User: The target is the crossover junction endodeoxyribonuclease RusA from Dichelobacter nodosus.

Target sequence: MSVHTFKALLPMPPSVNHYYRRRGSHVYLSDEARIFRRDVVLKTIGKIPNKKRWFDKEQRLAMTVTLYPTNRRSFDIDNRLKALLDVLQEIGVYHNDNQIDDLRVVRGAVVKRELGFCVVEVKPC

Starting minibinder sequence: GAELLTREQLDDLIDLIWEVWASSYGLDQLPEEERARLREAFYRRAYRRLGGSEVTAQEAVLALAAVIEEVMDEYEAELAQ

Backbone model:
Amino acid sequence: MSVHTFKALLPMPPSVNHYYRRRGSHVYLSDEARIFRRDVVLKTIGKIPNKKRWFDKEQRLAMTVTLYPTNRRSFDIDNRLKALLDVLQEIGVYHNDNQIDDLRVVRGAVVKRELGFCVVEVKPC
Amino acid sequence: GAELLTREQLDDLIDLIWEVWASSYGLDQLPEEERARLREAFYRRAYRRLGGSEVTAQEAVLALAAVIEEVMDEYEAELAQ
């Protein structure tokens, strides 16, 4: 039996509070969100051929996100998912985030880095 | 990484960056004529910058990010008039 898990170490996703910007009625992503997406593309380049998806559209998925902060101050672990789910769809991990039936977010250990990061795993369920 | 992109890989990467950019800037909310104009400007500048170049994936992504910023800065300046 082959295991078809997608796993990546990615930058810390932005909070949803800093994700969107507006110009009149036009809604677009903040600078922080666009930099995050660029960096995700760099970290995942070559993993998924263009116009293909890692998982087909009928595959039900389980996702685990482990967030590694830079300090011990408490932070909300649930408000960075939008940015992450969106970019994983855009780079071709899945066709639509509605394929995810089981989503787990875990607070990881504090890391001695300038910036936090996350580890994502996506697998069949 | 350190390997140079083939022409096919470069074409695919330009397409991916366009898709990510269009989503990130909400370009589907624009009139089709404006979206098409921005797409054309992006592809023209992307290939002018990279089409004859020997580049790694990292170099290409960073250059394409700069192209996007140039196109968007110009567009936003037009809106401010």

Every structure and binding effect here is predicted by computer, not measured.

In the first trial, what happens when the binder's Tyr25 goes to Met?

Model: It is a large predicted loss, so the starting design remains the parent sequence. Tyr25, in the first helix, lies against target Arg34 and hydrogen-bonds to it, while its backbone bonds to target His26. With Met, the binder cannot be placed reliably, which suggests that the ring and its hydroxyl help anchor it.

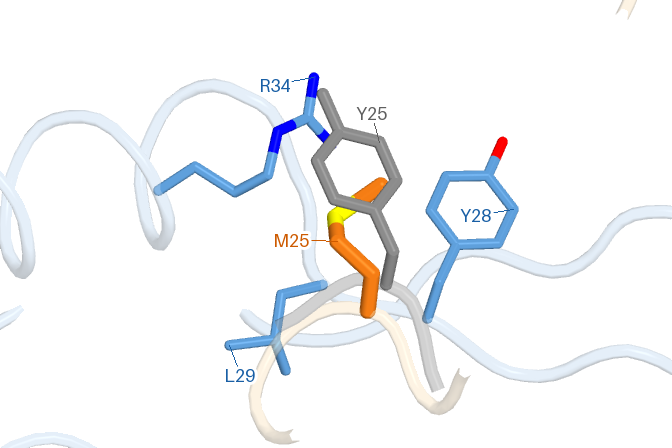
Tyr25 to Met, overlaid on the earlier pose near Tyr28, Leu29 and Arg34, with the old side chain gray, the new one orange and target residues blue. Each close-up shows one of several predicted models, with close polar atoms joined by dashes; some don't hold up in repeat predictions, and the text doesn't count them.

User: What about Glu19 to Arg, in the same helix?

Model: Computed binding goes up sharply, and this becomes the parent sequence. Glu19 only grazes target Glu90, whereas Arg hydrogen-bonds to that residue's backbone. Gaining a long donor and removing an acid beside another acid probably outweigh the nearby positive charge of target Arg53.

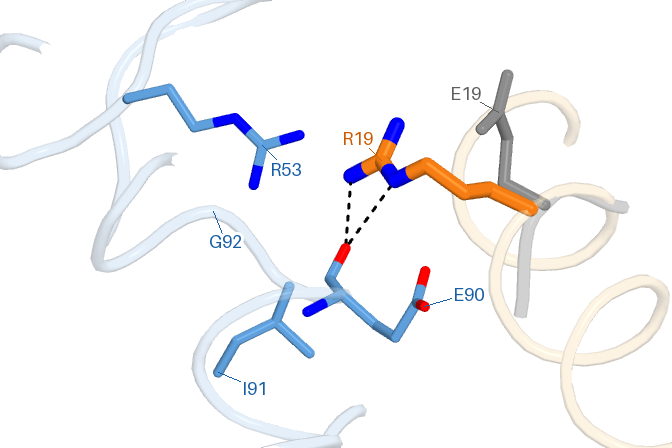
Glu19 to Arg, with target Arg53, Glu90, Ile91 and Gly92.

User: And Arg19 to Phe?

Model: That is a much poorer predicted binder, so Arg stays. Phe rests against target Glu90 but cannot donate a hydrogen bond to its backbone, a likely cause of the drop. Binder Trp21 also loses contact with target Arg38.

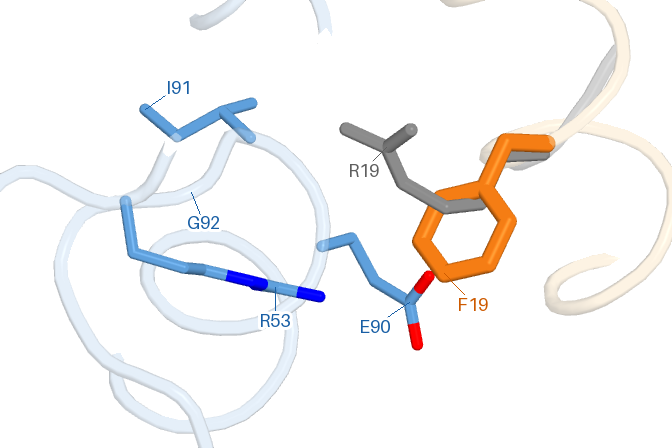
Arg19 to Phe, with target Arg53, Glu90, Ile91 and Gly92.

User: What does Glu8 to Asp do, early in the first helix?

Model: Computed binding is essentially unchanged, and the parent sequence stands. Neither acid makes lasting contact with the target.

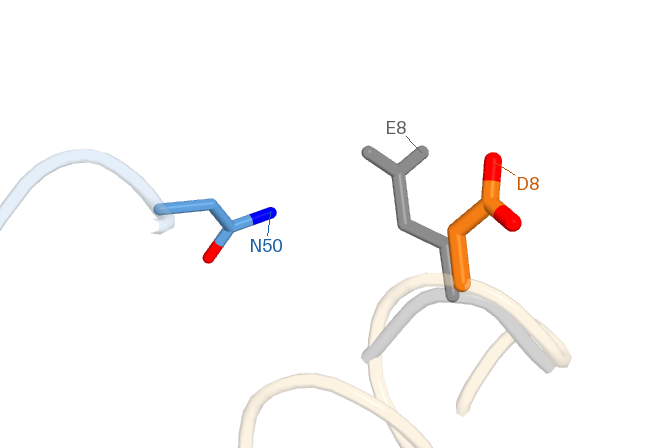
Glu8 to Asp, with target Asn50.

User: How does Arg19 to Val fare?

Model: It is expected to be a weaker binder and is set aside. Short, nonpolar Val hardly reaches target Glu90. As with Phe, relieving the like-charge pairing with target Arg53 apparently does not repay the lost hydrogen bond.

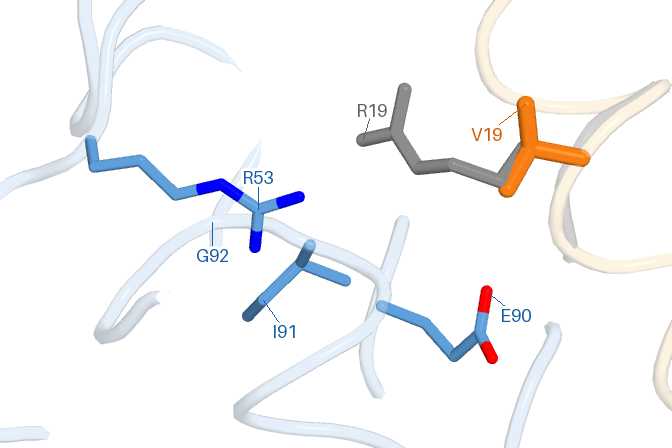
Arg19 to Val, with target Arg53, Glu90, Ile91 and Gly92.

User: Next door, what about Val20 to Asn?

Model: Computed binding falls steeply, so Val is kept. It nestles against target Arg37 and Glu90, and its backbone hydrogen-bonds to Arg37. The Asn variant has no dependable binding pose. This spot probably needs a nonpolar group against the carbon stems of those charged side chains.

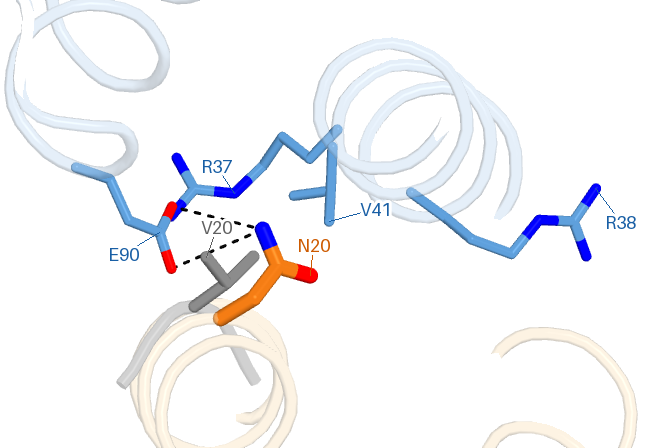
Val20 to Asn, with target Arg37, Arg38, Val41 and Glu90.

User: What if Ser23 to Tyr comes together with Glu76 to Gly?

Model: The pair brings a large predicted loss and is dropped. Ser23, in the first helix, hydrogen-bonds to target Arg37 and Glu90, while Glu76, in the third, forms a salt bridge with target Arg23. The variant's placement is uncertain. Tyr may crowd the interface and Gly may loosen its helix, but their effects cannot be separated.

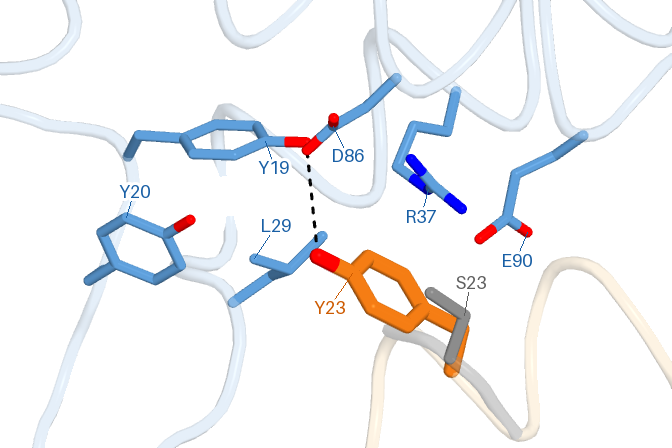
Ser23 to Tyr, with target Tyr19, Tyr20, Leu29, Arg37, Asp86 and Glu90.

User: How about Trp21 to Gln, in the first helix?

Model: This is a predicted gain, and it becomes the parent sequence. Trp leans on target Arg38, whereas Gln hydrogen-bonds to the backbone of target Arg34. Binder Ala65 now meets Arg38, although binder Ser23 loses its bond to target Glu90. A slimmer, polar side chain may let the helices settle closer to these arginines.

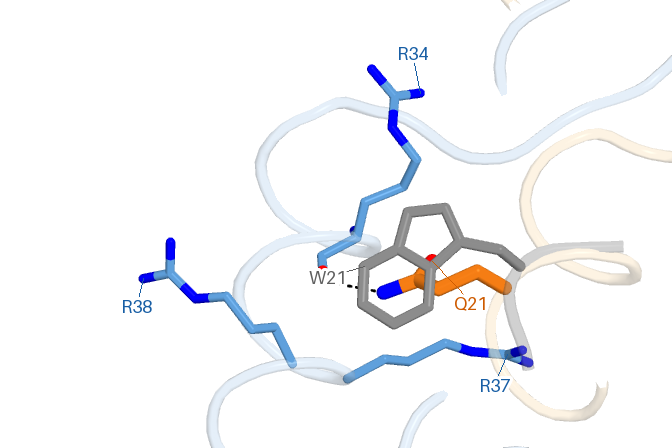
Trp21 to Gln, with target Arg34, Arg37 and Arg38.

User: What comes of Ser24 to Asn with Tyr25 to Met?

Model: The result is expected to be a far weaker binder, and neither replacement is kept. Ser24 touches target Leu29 and Arg34 and makes a main-chain hydrogen bond with Leu29, beside Tyr25's hold on target His26 and Arg34. No trustworthy pose emerges. Met25 alone did similar damage earlier, so this says little about Asn24.

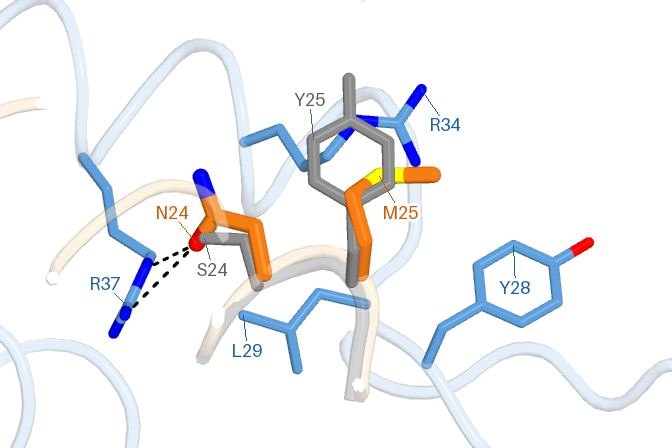
Ser24 to Asn and Tyr25 to Met, with target Tyr28, Leu29, Arg34 and Arg37.

User: In the third helix, what does Val61 to Phe do?

Model: Computed binding goes down a long way, so Val stays. Val61 sits against target Val41 and Leu42, and Phe extends that contact to Arg38 and Ile45. Binder Asp15 gains a hydrogen bond to target Asn50, and binder Glu69 a salt bridge to target Arg34. However, binder Gln21 and Tyr25 lose their hydrogen bonds to Arg34, suggesting that the ring pushes the binder out of position.

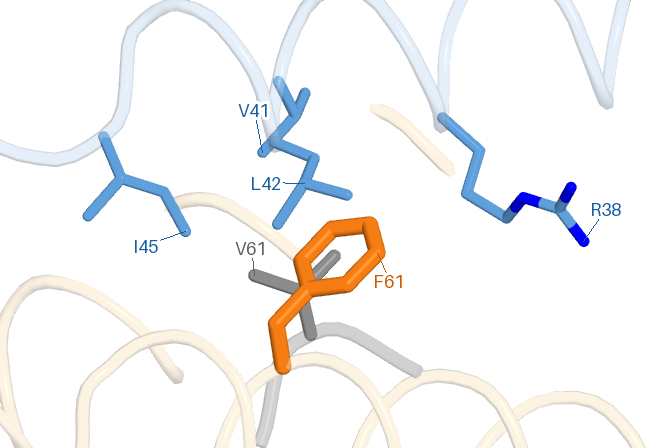
Val61 to Phe, with target Arg38, Val41, Leu42 and Ile45.

User: And Val61 to Leu?

Model: This too is a large predicted loss, leaving the parent sequence as it is. Leu keeps Val's partners and adds target Arg38, which binder Ala65 stops touching. Binder Asp15 and Ser23 gain hydrogen bonds to target Asn50 and Glu90, respectively. These contacts do not explain the drop, though both replacements suggest that little room exists beyond Val.

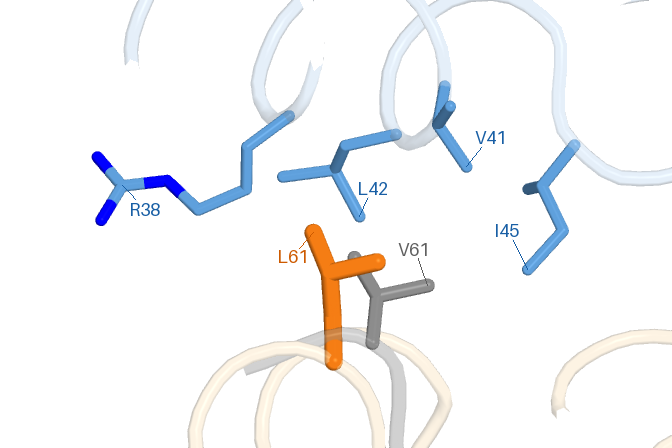
Val61 to Leu, with target Arg38, Val41, Leu42 and Ile45.

User: What about Ser23 to Pro with Ala65 to Asp?

Model: Together they make a better predicted binder, which becomes the parent sequence. Pro gives up Ser's hydrogen bond to target Arg37 and only brushes target Leu29, Arg37 and Glu90. Asp65, in the third helix, lies against target Arg38 as Ala did, and binder Val61 now reaches target Ile45. Pro might stiffen the backbone and Asp might suit the positive surroundings, but neither can be credited alone.

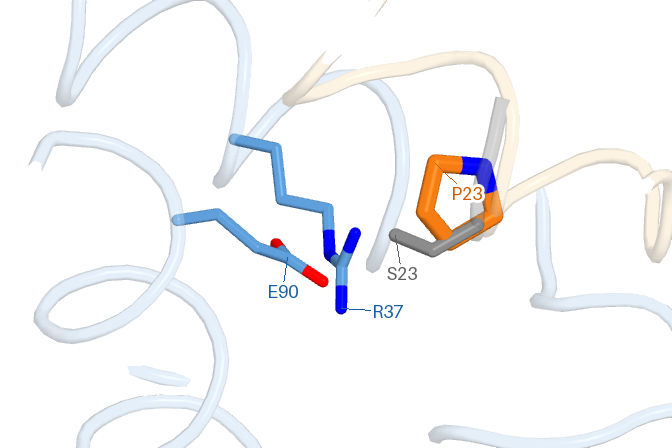
Ser23 to Pro, with target Arg37 and Glu90.

User: How do Ala2 to Asn and Glu34 to Thr fare together?

Model: There is no appreciable predicted change, and they are not kept. Binder position 2 is in the opening loop and position 34 is in the second helix. Neither engages the target consistently, before or after.

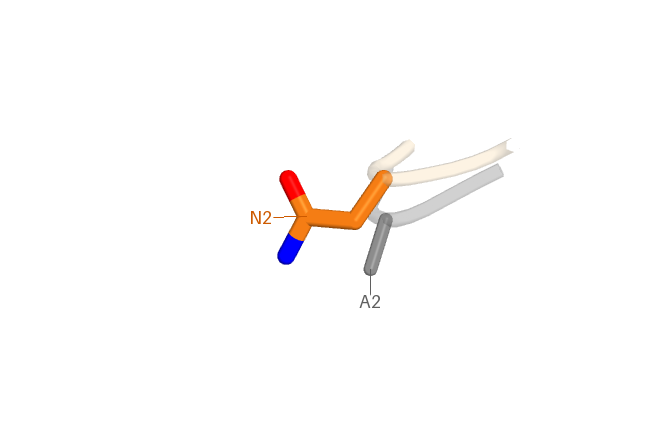
Ala2 to Asn, with no target residue near enough to draw.

User: What happens with Glu76 to Gln?

Model: Computed binding holds about level, and Glu stays. Its salt bridge with target Arg23 gives way to a faint touch from neutral Gln, so that charge pair seems to contribute little.

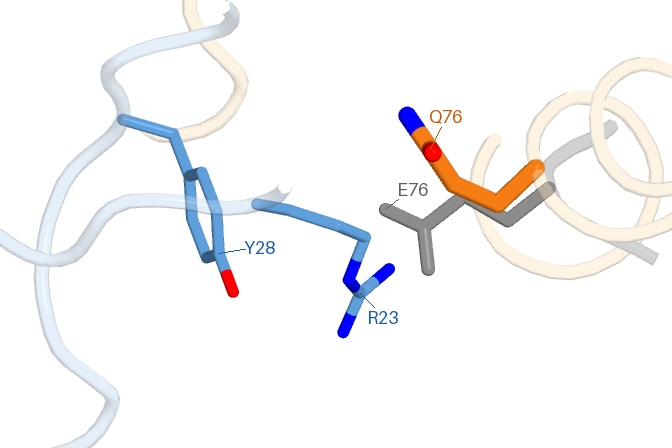
Glu76 to Gln, with target Arg23 and Tyr28.

User: And Thr56 to Asn, in the loop before the third helix?

Model: It is expected to bind about as well as the parent sequence, which is retained. Neither polar side chain has a stable partner on the target.

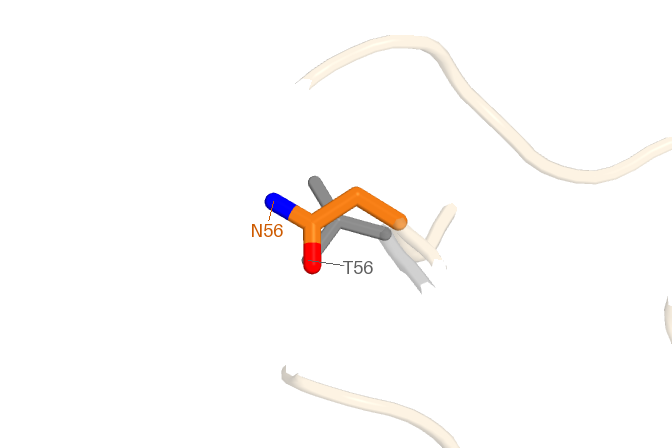
Thr56 to Asn, with no target residue near enough to draw.

User: What does Asp65 to Glu do?

Model: It gives a predicted loss, so Asp remains. Glu still lies against target Arg38 and adds a salt bridge to target Arg34, but binder Val61 loses target Ile45. The longer side chain may shift the third helix, trading away nonpolar contact worth more than the new charge pair.

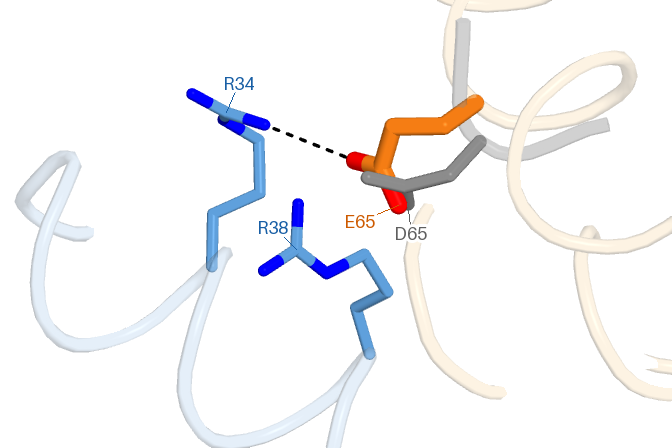
Asp65 to Glu, with target Arg34 and Arg38.

User: How about Asp15 to Ser, in the first helix?

Model: Computed binding barely moves, and the parent sequence stands. Ser loses Asp's hydrogen bond to target Asn50, and the links from binder Tyr25's backbone and binder Gln29 to target His26 also disappear. These contacts appear dispensable here.

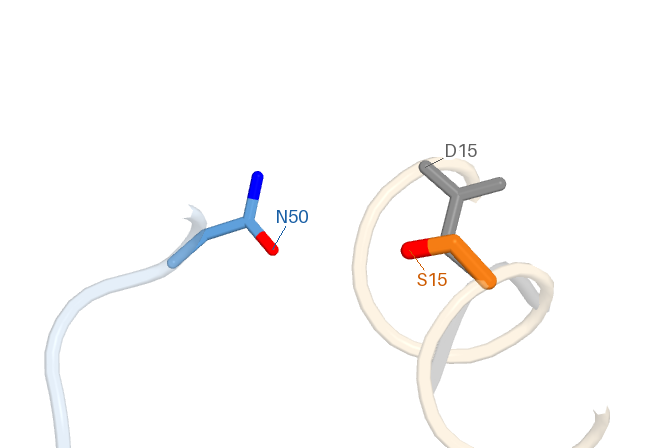
Asp15 to Ser, with target Asn50.

User: What about Asp11 to Glu with Ala36 to Arg?

Model: The pair is neutral in the predictions and is not carried forward. These positions, in the binder's first and second helices, have no persistent target contact in either form.

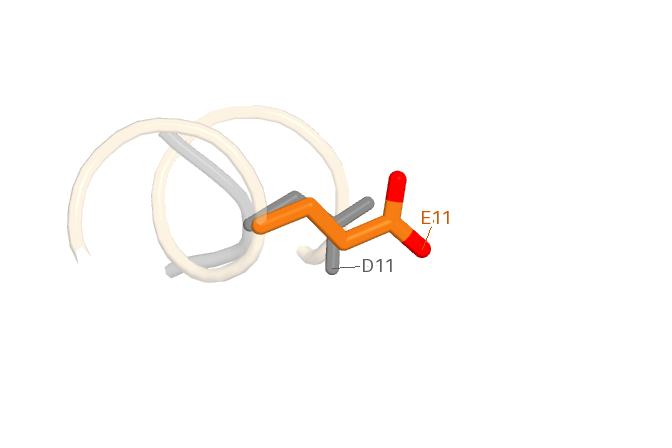
Asp11 to Glu, with no target residue near enough to draw.

User: And Arg19 to Tyr with Asp65 to Glu?

Model: This is a far poorer predicted binder, so both are discarded. Tyr rests on target Glu90 without Arg's bond to its backbone, while Glu65 forms salt bridges with target Arg34 and Arg38. Binder Leu13 takes over from Ala57 against target Ile45, binder Val61 reaches Arg38, and binder Tyr25 and Gln29 let go of target His26. Glu65 alone costs less, so losing Arg19 probably adds to the damage.

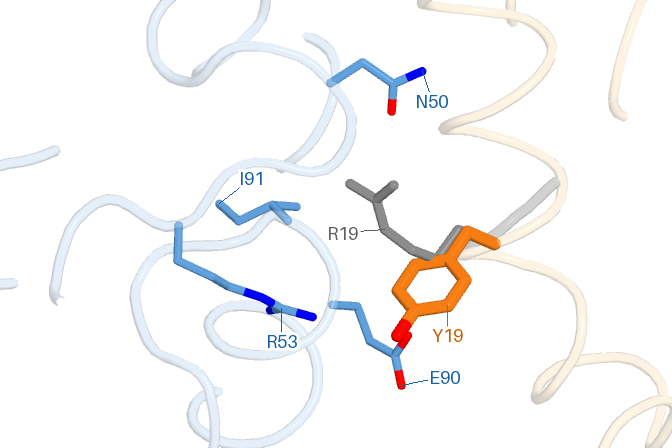
Arg19 to Tyr, with target Asn50, Arg53, Glu90 and Ile91.

User: Which design is best overall?

Model: The one carrying Glu19 to Arg, Trp21 to Gln, Ser23 to Pro and Ala65 to Asp. It is expected to be a much stronger binder than the starting design, and its interface is modelled with confidence.

Final sequence: GAELLTREQLDDLIDLIWRVQAPSYGLDQLPEEERARLREAFYRRAYRRLGGSEVTAQEAVLALDAVIEEVMDEYEAELAQ

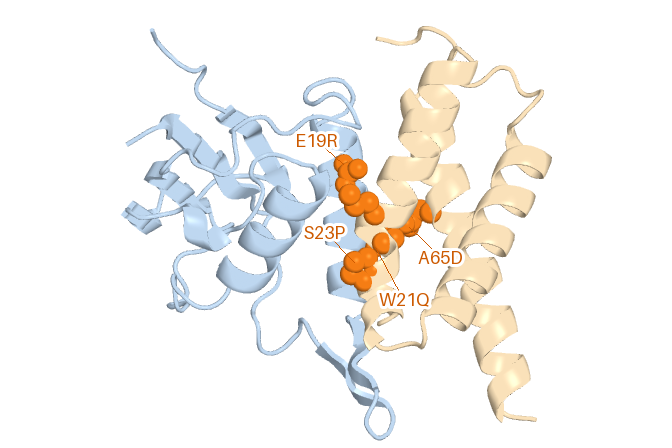
The whole final complex, with the target pale blue, the binder pale orange and side chains that differ from the start as orange spheres.

User: What does this target want from a binder?

Model: The predictions favor a close fit along the target helix bearing Arg34, Arg37, Arg38, Val41 and Leu42. On the binder's first helix, they favor Arg19 donating a hydrogen bond to the backbone of target Glu90, compact nonpolar Val20 against target Arg37, and polar Gln21 reaching the backbone of target Arg34. Aromatic Tyr25 also lies against Arg34, while Ser24 pairs with the backbone of target Leu29, though Ser24 is never varied alone.

On the third helix, they favor small, nonpolar Val61 against target Val41, Leu42 and Ile45, and Asp over Glu at 65 beside target Arg38. Pro23 and Asp65 are supported as a pair over the original residues. The polar contacts of binder Asp15 and Glu76 seem optional, and the replacements away from the interface make little difference.

The predictions argue against an acid or a hydrophobic residue at binder position 19, Asn at 20, Met at 25 and extra bulk at 61. Added contacts and salt bridges do not guarantee a predicted gain, especially when they disturb the existing fit.